Substitutions in a nanobody against a fish rhodanese domain

The binder covers a surface of helices and loops where methionines lie among charged side chains. The target is a rhodanese domain-containing protein from ray-finned fish (Actinopterygii), and the binder is a nanobody of 123 residues. Every structure and outcome here comes from computer prediction, not from an assay.

Target sequence: CAKSDKDNISYEDLQVLLKENQNLVLVDVRSKGEVDNGHIPGSINIPLDTVESAFKLPPEDFKSKYGKTKPEKDSQDLVFHCQMGRRGETATKQARQLGYSKARNYAGGYMEWSKKQNK

Starting nanobody: QVQLQESGGGLVQAGGSLRLSCAASGQTDSIDSMGWFRQAPGKEREFVALILRFSSFTYYADSVQGRFTISRDNAETTVYLQMNSLKPEDTAVYYCAAYVDDEGFDPNRADYWGQGTQVTVSS

In silico complex, binder last:
Amino acid sequence: CAKSDKDNISYEDLQVLLKENQNLVLVDVRSKGEVDNGHIPGSINIPLDTVESAFKLPPEDFKSKYGKTKPEKDSQDLVFHCQMGRRGETATKQARQLGYSKARNYAGGYMEWSKKQNK
Amino acid sequence: QVQLQESGGGLVQAGGSLRLSCAASGQTDSIDSMGWFRQAPGKEREFVALILRFSSFTYYADSVQGRFTISRDNAETTVYLQMNSLKPEDTAVYYCAAYVDDEGFDPNRADYWGQGTQVTVSS
């Protein structure tokens, strides 16, 4: 198995971060249409094909465009997700290549989130 | 492309158990999730269970929740459906399904389907 669990965050840990960590930057890399049909409250939408350019923006431009303070390169509070994990894993790898070495993927994605919120 | 091969179907008495297997081959690195559907005679194919590739999350139709368990072999692209406490209404052809494109995800629109395996539950 080549998969790494160190780059992932669980549903339970994400819930804790959403509730208790004001520095969390949760990035939904799905398309705008997908996000319009439902999303994790508190997330910002940066579709996958724009992630690289978004994280190259100056901090003031990032905050103006997305409403969140741009994370520092060593931040532990940067999390990506998509619907089922693949796009989020891609975005996480891209962010790590840009120097965000602690970025993580919420691999269960909106699929897991939406199902668990209905219980 | 991806090929799916089911096995493990058969005849079982009500209250019994069966374990279905689905082996994926071909370009399996493209698979984002796998699942099971079933189709009884004269009815539409219906969702049974789903498992994600990138996490351990599983999801079940209400009619099988608590009785069926989907799982996978992490070292291989094989998915299993453990069916316990079987009822005559579980009688159907069971299909393995694979999803390779998660944008615009719709559980009823899998990208690849197996040929199906018959499960018959007698009273």
């Amino acid at each position: 198995c080549a998969k790494s669990d160190k780059d992932n965050i669980s549903y339970e840990d994400l819930q804790v971060l959403l509730k208790e960590n004001q520095n969390l930057v949760l990035v939904d890399v799905r398309s705008k249409g997908e996000v319009d049909n439902g999303h994790i409250p508190g997330s910002i939408n940066i579709p996958l094909d724009t992630v690289e350019s978004a994280f190259k923006l100056p901090p003031e431009d990032f905050k103006s465009k997305y409403g969140k303070t741009k994370p520092e390169k060593d931040s532990q509070d940067l999390v990506f997700h998509c619907q089922m994990g693949r796009r989020g894993e891609t975005a996480t790898k891209q962010a790590r290549q840009l120097g965000y070495s602690k970025a993580r993927n919420y691999a269960g994605g909106y699929m897991e989130w939406s199902k668990k919120q209905n219980k | 492309q991806v090929q799916l091969q089911e096995s493990g179907g058969g005849l079982v008495q009500a209250g019994g158990s069966l374990r279905l297997s689905c082996a994926a081959s071909g370009q399996t690195d493209s698979i984002d999730s796998m699942g099971w559907f079933r189709q009884a005679p004269g009815k539409e194919r219906e969702f049974v269970a789903l498992i994600l590739r990138f996490s351990s999350f599983t999801y079940y139709a209400d009619s099988v929740q608590g009785r069926f368990t989907i799982s996978r072999d992490n070292a291989e692209t094989t998915v299993y459906l453990q069916m316990n406490s079987l009822k005559p209404e579980d009688t159907a052809v069971y299909y393995c399904a694979a999803y390779v494109d998660d944008e615009g995800f719709d559980p009823n629109r899998a990208d690849y389907w197996g040929q199906g395996t018959q499960v018959t539950v007698s009273s």

Residues are numbered sequentially along each chain, not by an antibody scheme. At the start, the nanobody's first binding loop, CDR1, meets target Arg86. CDR2 stretches from target Met84 and Glu89 to the helix bearing Met111 and Lys115, and CDR3 lies against target Gln83, Met84, Arg87 and Met111. Each mutant is made from the best design so far, the current lead, and compared with it.

Mutant 1. Q: Where is Ser33Asp predicted to land relative to the current lead? A: Far below it. Ser33 in CDR1 only grazes target Met84, and with aspartate there the model finds no reliable binding arrangement. A charge may be hard to accommodate beside this nonpolar side chain, though no contacts are available to confirm that.

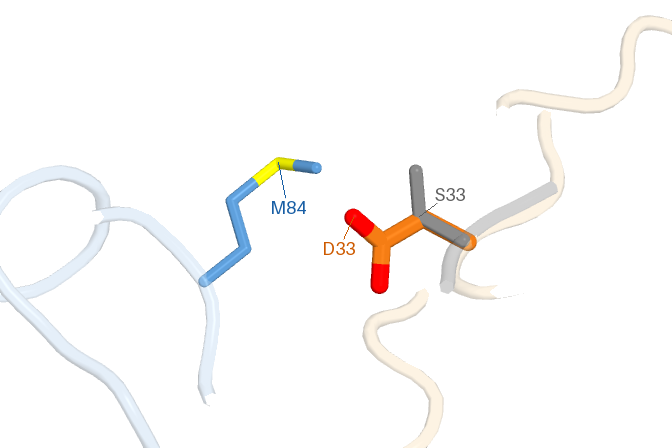
Ser33Asp beside target Met84, with the old side chain in gray, the new one in orange and the target in blue. Dashes in these pictures mark polar contacts in a single prediction; only those that persist from model to model count as bonds in the text.

Mutant 2. Q: Is predicted binding preserved in Leu50Ser/Glu103Gln? A: No, it is reduced. Leu50 in CDR2 rests against target Met111, while Glu103 in CDR3 lies against target Arg87, near the like-charged Glu34. Neither replacement holds a steady contact, although binder Leu52 now reaches Met111. Either lost contact could account for the decline.

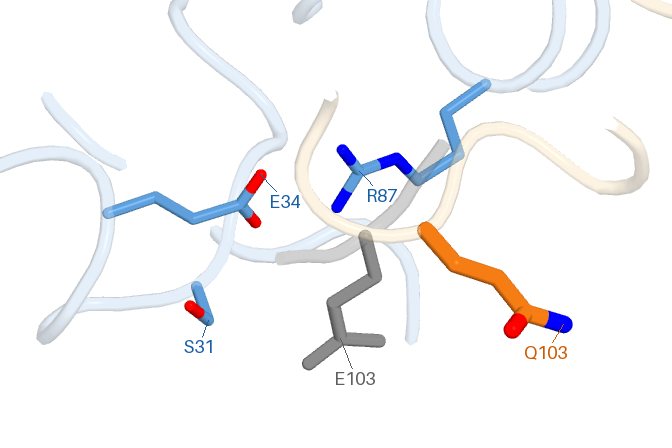
Glu103Gln with target Ser31, Glu34 and Arg87.

Mutant 3. Q: Is Leu52Trp expected to keep, gain or lose binding? A: It is likely to lose a great deal. Leu52 in CDR2 fits against target Met84 and Gly108, whereas the tryptophan mutant cannot be placed on the target with confidence. The large indole ring probably overfills a space that suits leucine.

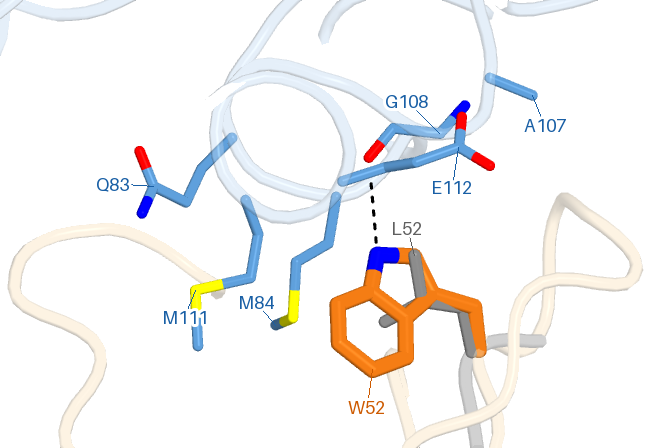
Leu52Trp among target Gln83, Met84, Ala107, Gly108, Met111 and Glu112.

Mutant 4. Q: Does Ser55Gly count as a predicted gain in binding? A: No, it is a large loss. Ser55 in CDR2 touches target Ala107, and glycine gives up that contact. Binder Arg53 gains a salt bridge to target Glu89, but binder Asp32 loses its bridge to target Arg86, and binder Phe54 leaves target Gly85 and Arg86. Glycine's flexibility may let the loop shift.

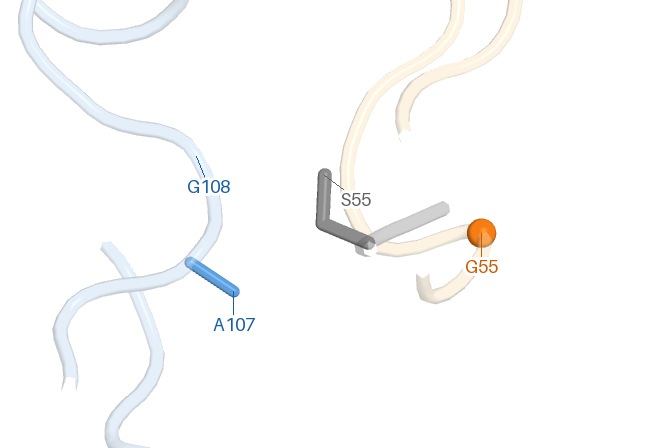
Ser55Gly with target Ala107 and Gly108.

Mutant 5. Q: Where does Tyr59Glu/Glu103Arg fall against the current lead in the prediction? A: Below it. In CDR2, Glu59 keeps the tyrosine's packing against target Lys115 and adds a salt bridge. Arg103 loses the glutamate's contact with target Arg87 and only brushes Gln83 and Met84, while binder Phe105 comes away from Met84. Repulsion from Arg87 is plausible, but the two substitutions are not separated.

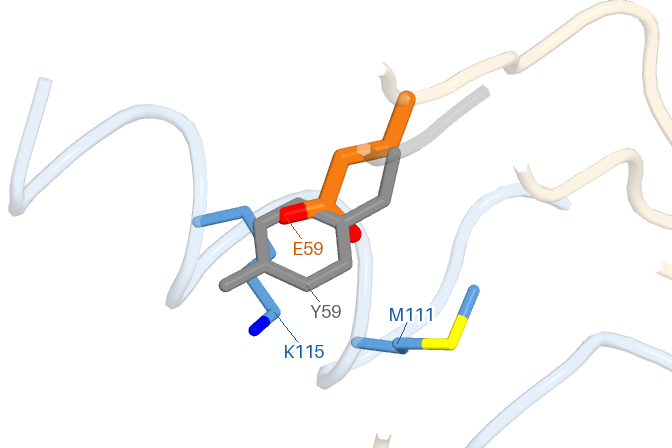
Tyr59Glu with target Met111 and Lys115.

Mutant 6. Q: Does modelled binding survive Ile31Val/Leu50Ile? A: Yes, it is essentially preserved, and the current lead stays. Valine at CDR1 position 31 skims target Arg86, as isoleucine does. Ile50 makes only slight contact with target Met111, which suggests that the closer packing of Leu50 is dispensable.

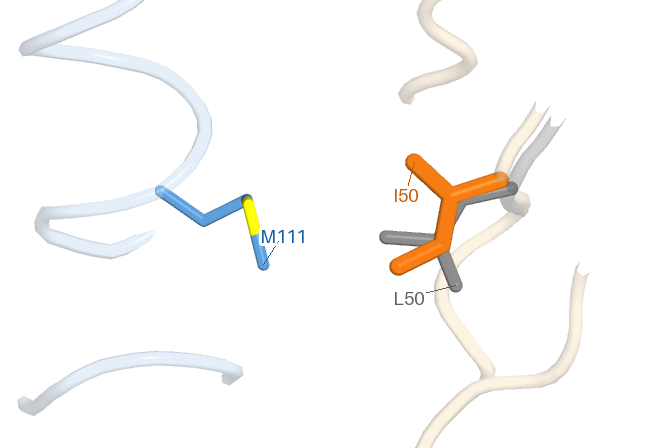
Leu50Ile beside target Met111.

Mutant 7. Q: Should we expect Asp32Tyr/Phe105Trp to keep, gain or lose binding? A: Expect a loss. In CDR1, Tyr32 lies against target Met84 and Arg86 but lacks the aspartate's salt bridge to Arg86. In CDR3, Trp105 retains target Met84 and Met111 but loses Gln83. Binder Leu50 gains Met84, Arg53 moves away from Arg86, and Phe54 slips off Gly85 and Arg86. The missing bridge is a plausible cause, though either substitution may contribute.

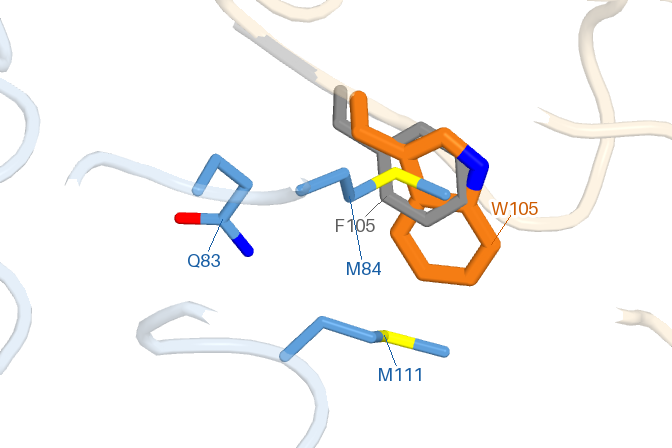
Phe105Trp with target Gln83, Met84 and Met111.

Mutant 8. Q: Is Asp102Glu a gain-of-binding mutant in the prediction? A: Yes, and it becomes the current lead. Asp102 in CDR3 already forms a salt bridge with target Arg87 and a hydrogen bond to the Met84 backbone. Glutamate keeps both, adds backbone bonds at target Gln83 and Gly85, and packs along Cys82, Gln83, Met84 and Arg87. Binder Glu103 also gains a hydrogen bond to target Ser31. The extra methylene seems to carry the carboxylate deeper into the target loop, where backbone NH groups can bind it.

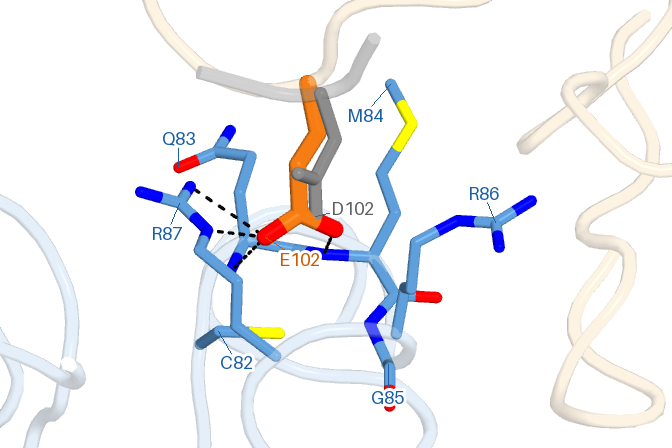
Asp102Glu with the target stretch from Cys82 through Arg87.

Mutant 9. Q: Where does the model place Asp32Glu relative to the current lead, which now carries Glu102? A: Below it. Glu32 keeps the salt bridge to target Arg86 and adds contact with Met84, but binder Glu102 loses its contact with target Cys82. Charge alone is apparently insufficient here, and the longer side chain may disturb the neighboring fit.

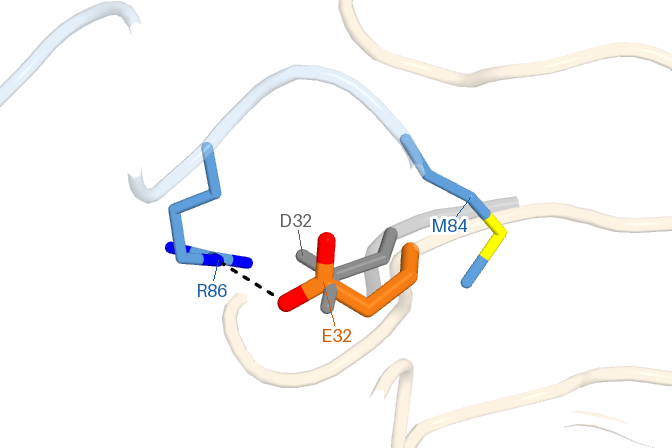
Asp32Glu with target Met84 and Arg86.

Mutant 10. Q: Is binding expected to hold up in Tyr59Asn? A: Yes, it is about unchanged, so the current lead is retained. Asparagine still lies against target Lys115 and adds a hydrogen bond to it. The aromatic ring does not appear essential at this position.

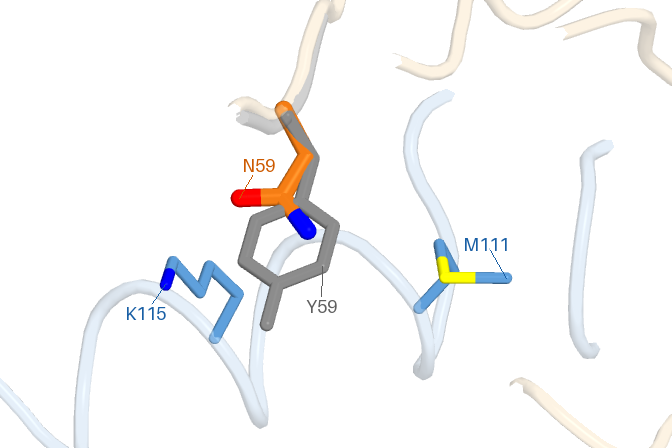
Tyr59Asn with target Met111 and Lys115.

Mutant 11. Q: Is Asp32Lys predicted to keep, gain or lose binding? A: It is likely to lose heavily. Lysine touches target Met84 and Arg86, but puts a positive charge where the salt bridge was. Binder Ser30 loses its backbone hydrogen bond to Arg86, Phe54 loses target Glu89, and Glu102 loses target Cys82. Taken with the tyrosine and glutamate mutants, this suggests that position 32 needs a side chain both short and acidic.

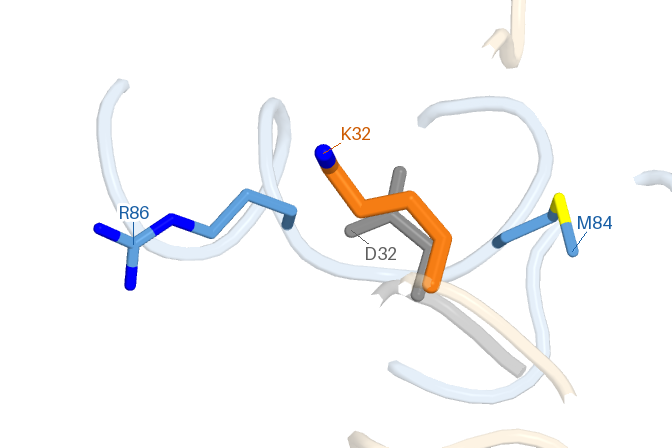
Asp32Lys with target Met84 and Arg86.

Mutant 12. Q: Should Phe57Asn/Phe105Trp be considered a computed gain in binding? A: No, it loses badly. Phe57 in CDR2 spreads across target Met111, Glu112, Lys115 and Lys116, while asparagine offers only a hydrogen bond to Glu112. Binder Leu52 also loses target Gly108. Trp105 keeps the phenylalanine's contacts with Met84 and Met111. Losing the ring at 57 looks the likelier cause, but Trp105 appears in the weaker mutant 7 too and cannot be cleared.

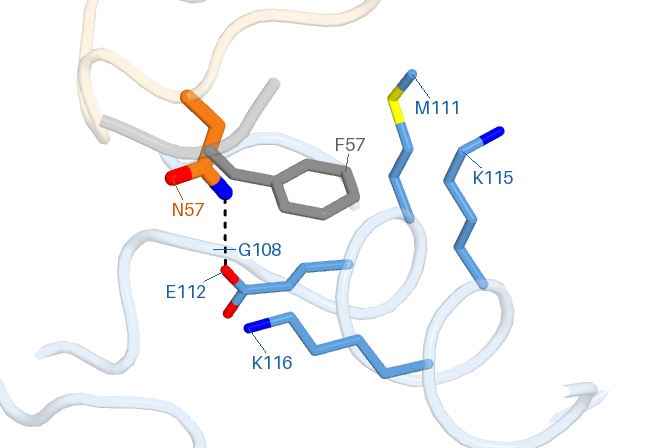
Phe57Asn with target Gly108, Met111, Glu112, Lys115 and Lys116.

Mutant 13. Q: Where is Ile31Val/Tyr59Asp predicted to land against the current lead? A: On par, so neither substitution is kept. Val31 again just grazes target Arg86. Asp59 stays against target Lys115 and forms a salt bridge with no evident benefit, perhaps because water competes for both charges.

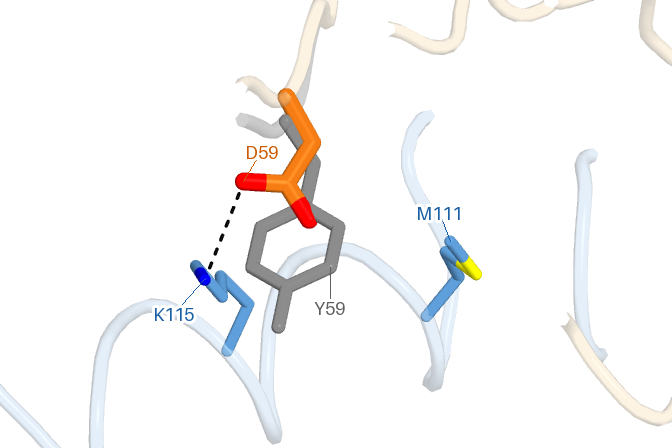
Tyr59Asp with target Met111 and Lys115.

Mutant 14. Q: Is predicted binding preserved in Pro107Leu? A: It is preserved and improved, making this the current lead. Neither proline nor leucine at this CDR3 position touches the target steadily, so the contacts do not explain the gain. Removing proline's backbone constraint might help the loop settle.

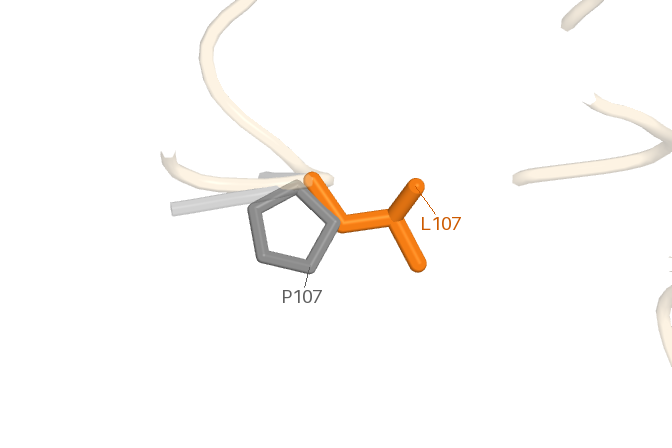
Pro107Leu, with no target residue close enough to be drawn.

Mutant 15. Q: Does the model expect Ser33Ala/Arg53Ser to keep, gain or lose binding? A: A gain is likely, and both substitutions join Glu102 and Leu107 in the current lead. Ala33 grazes target Met84 as serine does. In CDR2, Arg53 sits near the like-charged target Arg86, whereas Ser53 makes no lasting contact. Binder Asp32 gains packing against Met84, and Glu102 picks up hydrogen bonds to the target backbone at Gln83 and Arg87. Relief of repulsion is a reasonable inference, but neither substitution is tested alone.

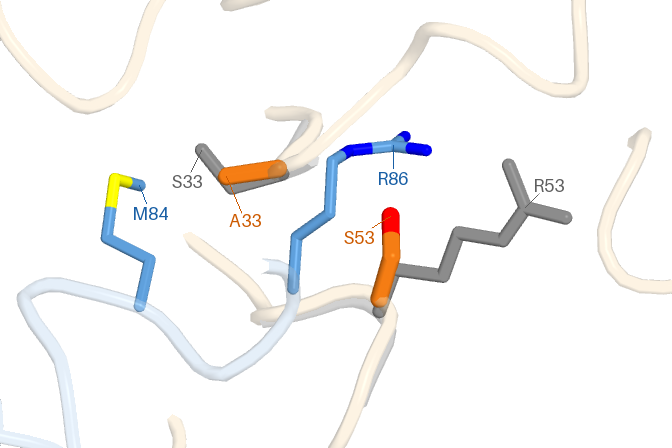
Arg53Ser and Ser33Ala with target Met84 and Arg86.

Mutant 16. Q: Is Ser55Glu a predicted gain-of-binding mutant? A: No, it loses binding. Glutamate keeps the serine's contact with target Ala107 and adds Gly108, but finds no partner for its charge, and the acidic target Glu112 is nearby. Since glycine also fares poorly, this site may prefer a small side chain to either a long one or none.

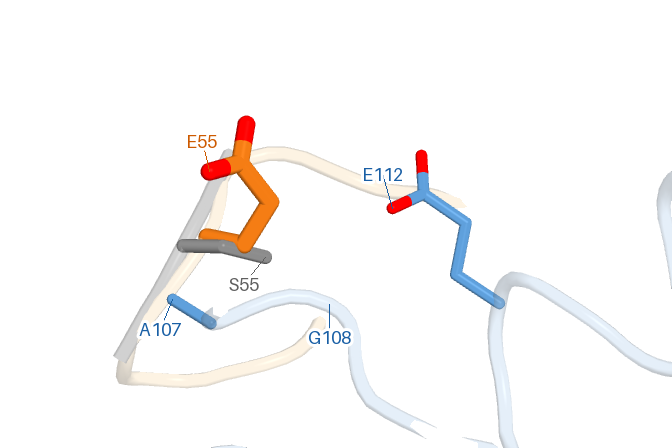
Ser55Glu with target Ala107, Gly108 and Glu112.

Mutant 17. Q: Where does Ser30Tyr stand against the current lead in the prediction? A: About level, and it is not adopted. Both residues at this CDR1 position hydrogen-bond to target Arg86 through their own backbone, which probably explains why the side chain matters little.

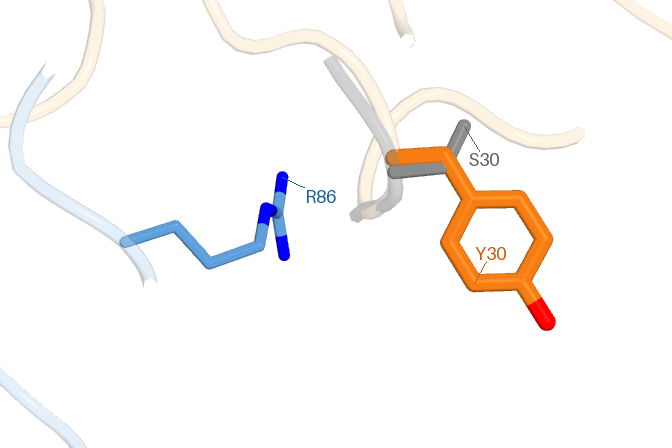
Ser30Tyr beside target Arg86.

The best design overall is mutant 15, which carries Ser33Ala/Arg53Ser/Asp102Glu/Pro107Leu. It is predicted to bind far better than the starting nanobody, and its interface is modelled with confidence.

Final nanobody: QVQLQESGGGLVQAGGSLRLSCAASGQTDSIDAMGWFRQAPGKEREFVALILSFSSFTYYADSVQGRFTISRDNAETTVYLQMNSLKPEDTAVYYCAAYVDEEGFDLNRADYWGQGTQVTVSS

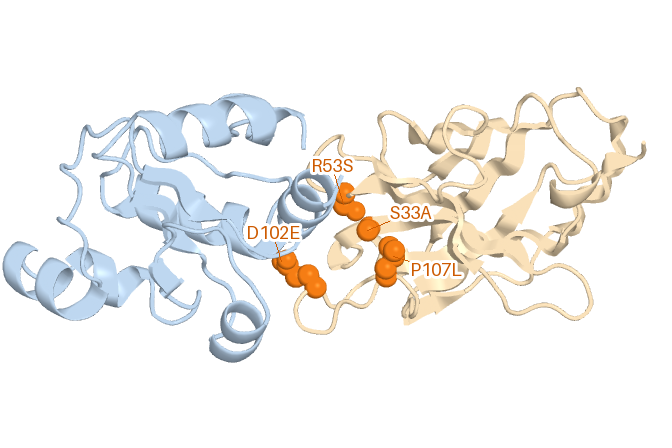
The whole final complex, with the target in pale blue, the binder in pale orange and the side chains that differ from the start as orange spheres.

The predictions favor an acidic partner of the right length for each of two target arginines. Glutamate at binder position 102 pairs with Arg87 and bonds to the adjoining loop backbone. Aspartate at 32 pairs with Arg86, supported by the backbone of binder residues 29 to 31.

Around these, the favored design supplies nonpolar packing: Leu52 against target Met84 and Gly108, Phe54 over Gly85, Arg86 and Glu89, Phe57 along the helix from Met111 to Lys116, and Phe105 against Met84 and Met111. Phe54 is never varied, and 57 and 105 change only in double mutants, so their individual worth is less certain. The predictions also favor serine at 55, the pairing of Ala33 with Ser53, and leucine at 107, which seems to act indirectly. Positions 30, 31 and 59 tolerate some change, and new polar bonds to target Lys115 bring no evident gain.

The models argue against aspartate at 33, tryptophan at 52, glycine or glutamate at 55, and a longer or positive side chain at 32. Both double mutants that replace Glu103 also fare worse, so the predictions lean toward keeping that acid.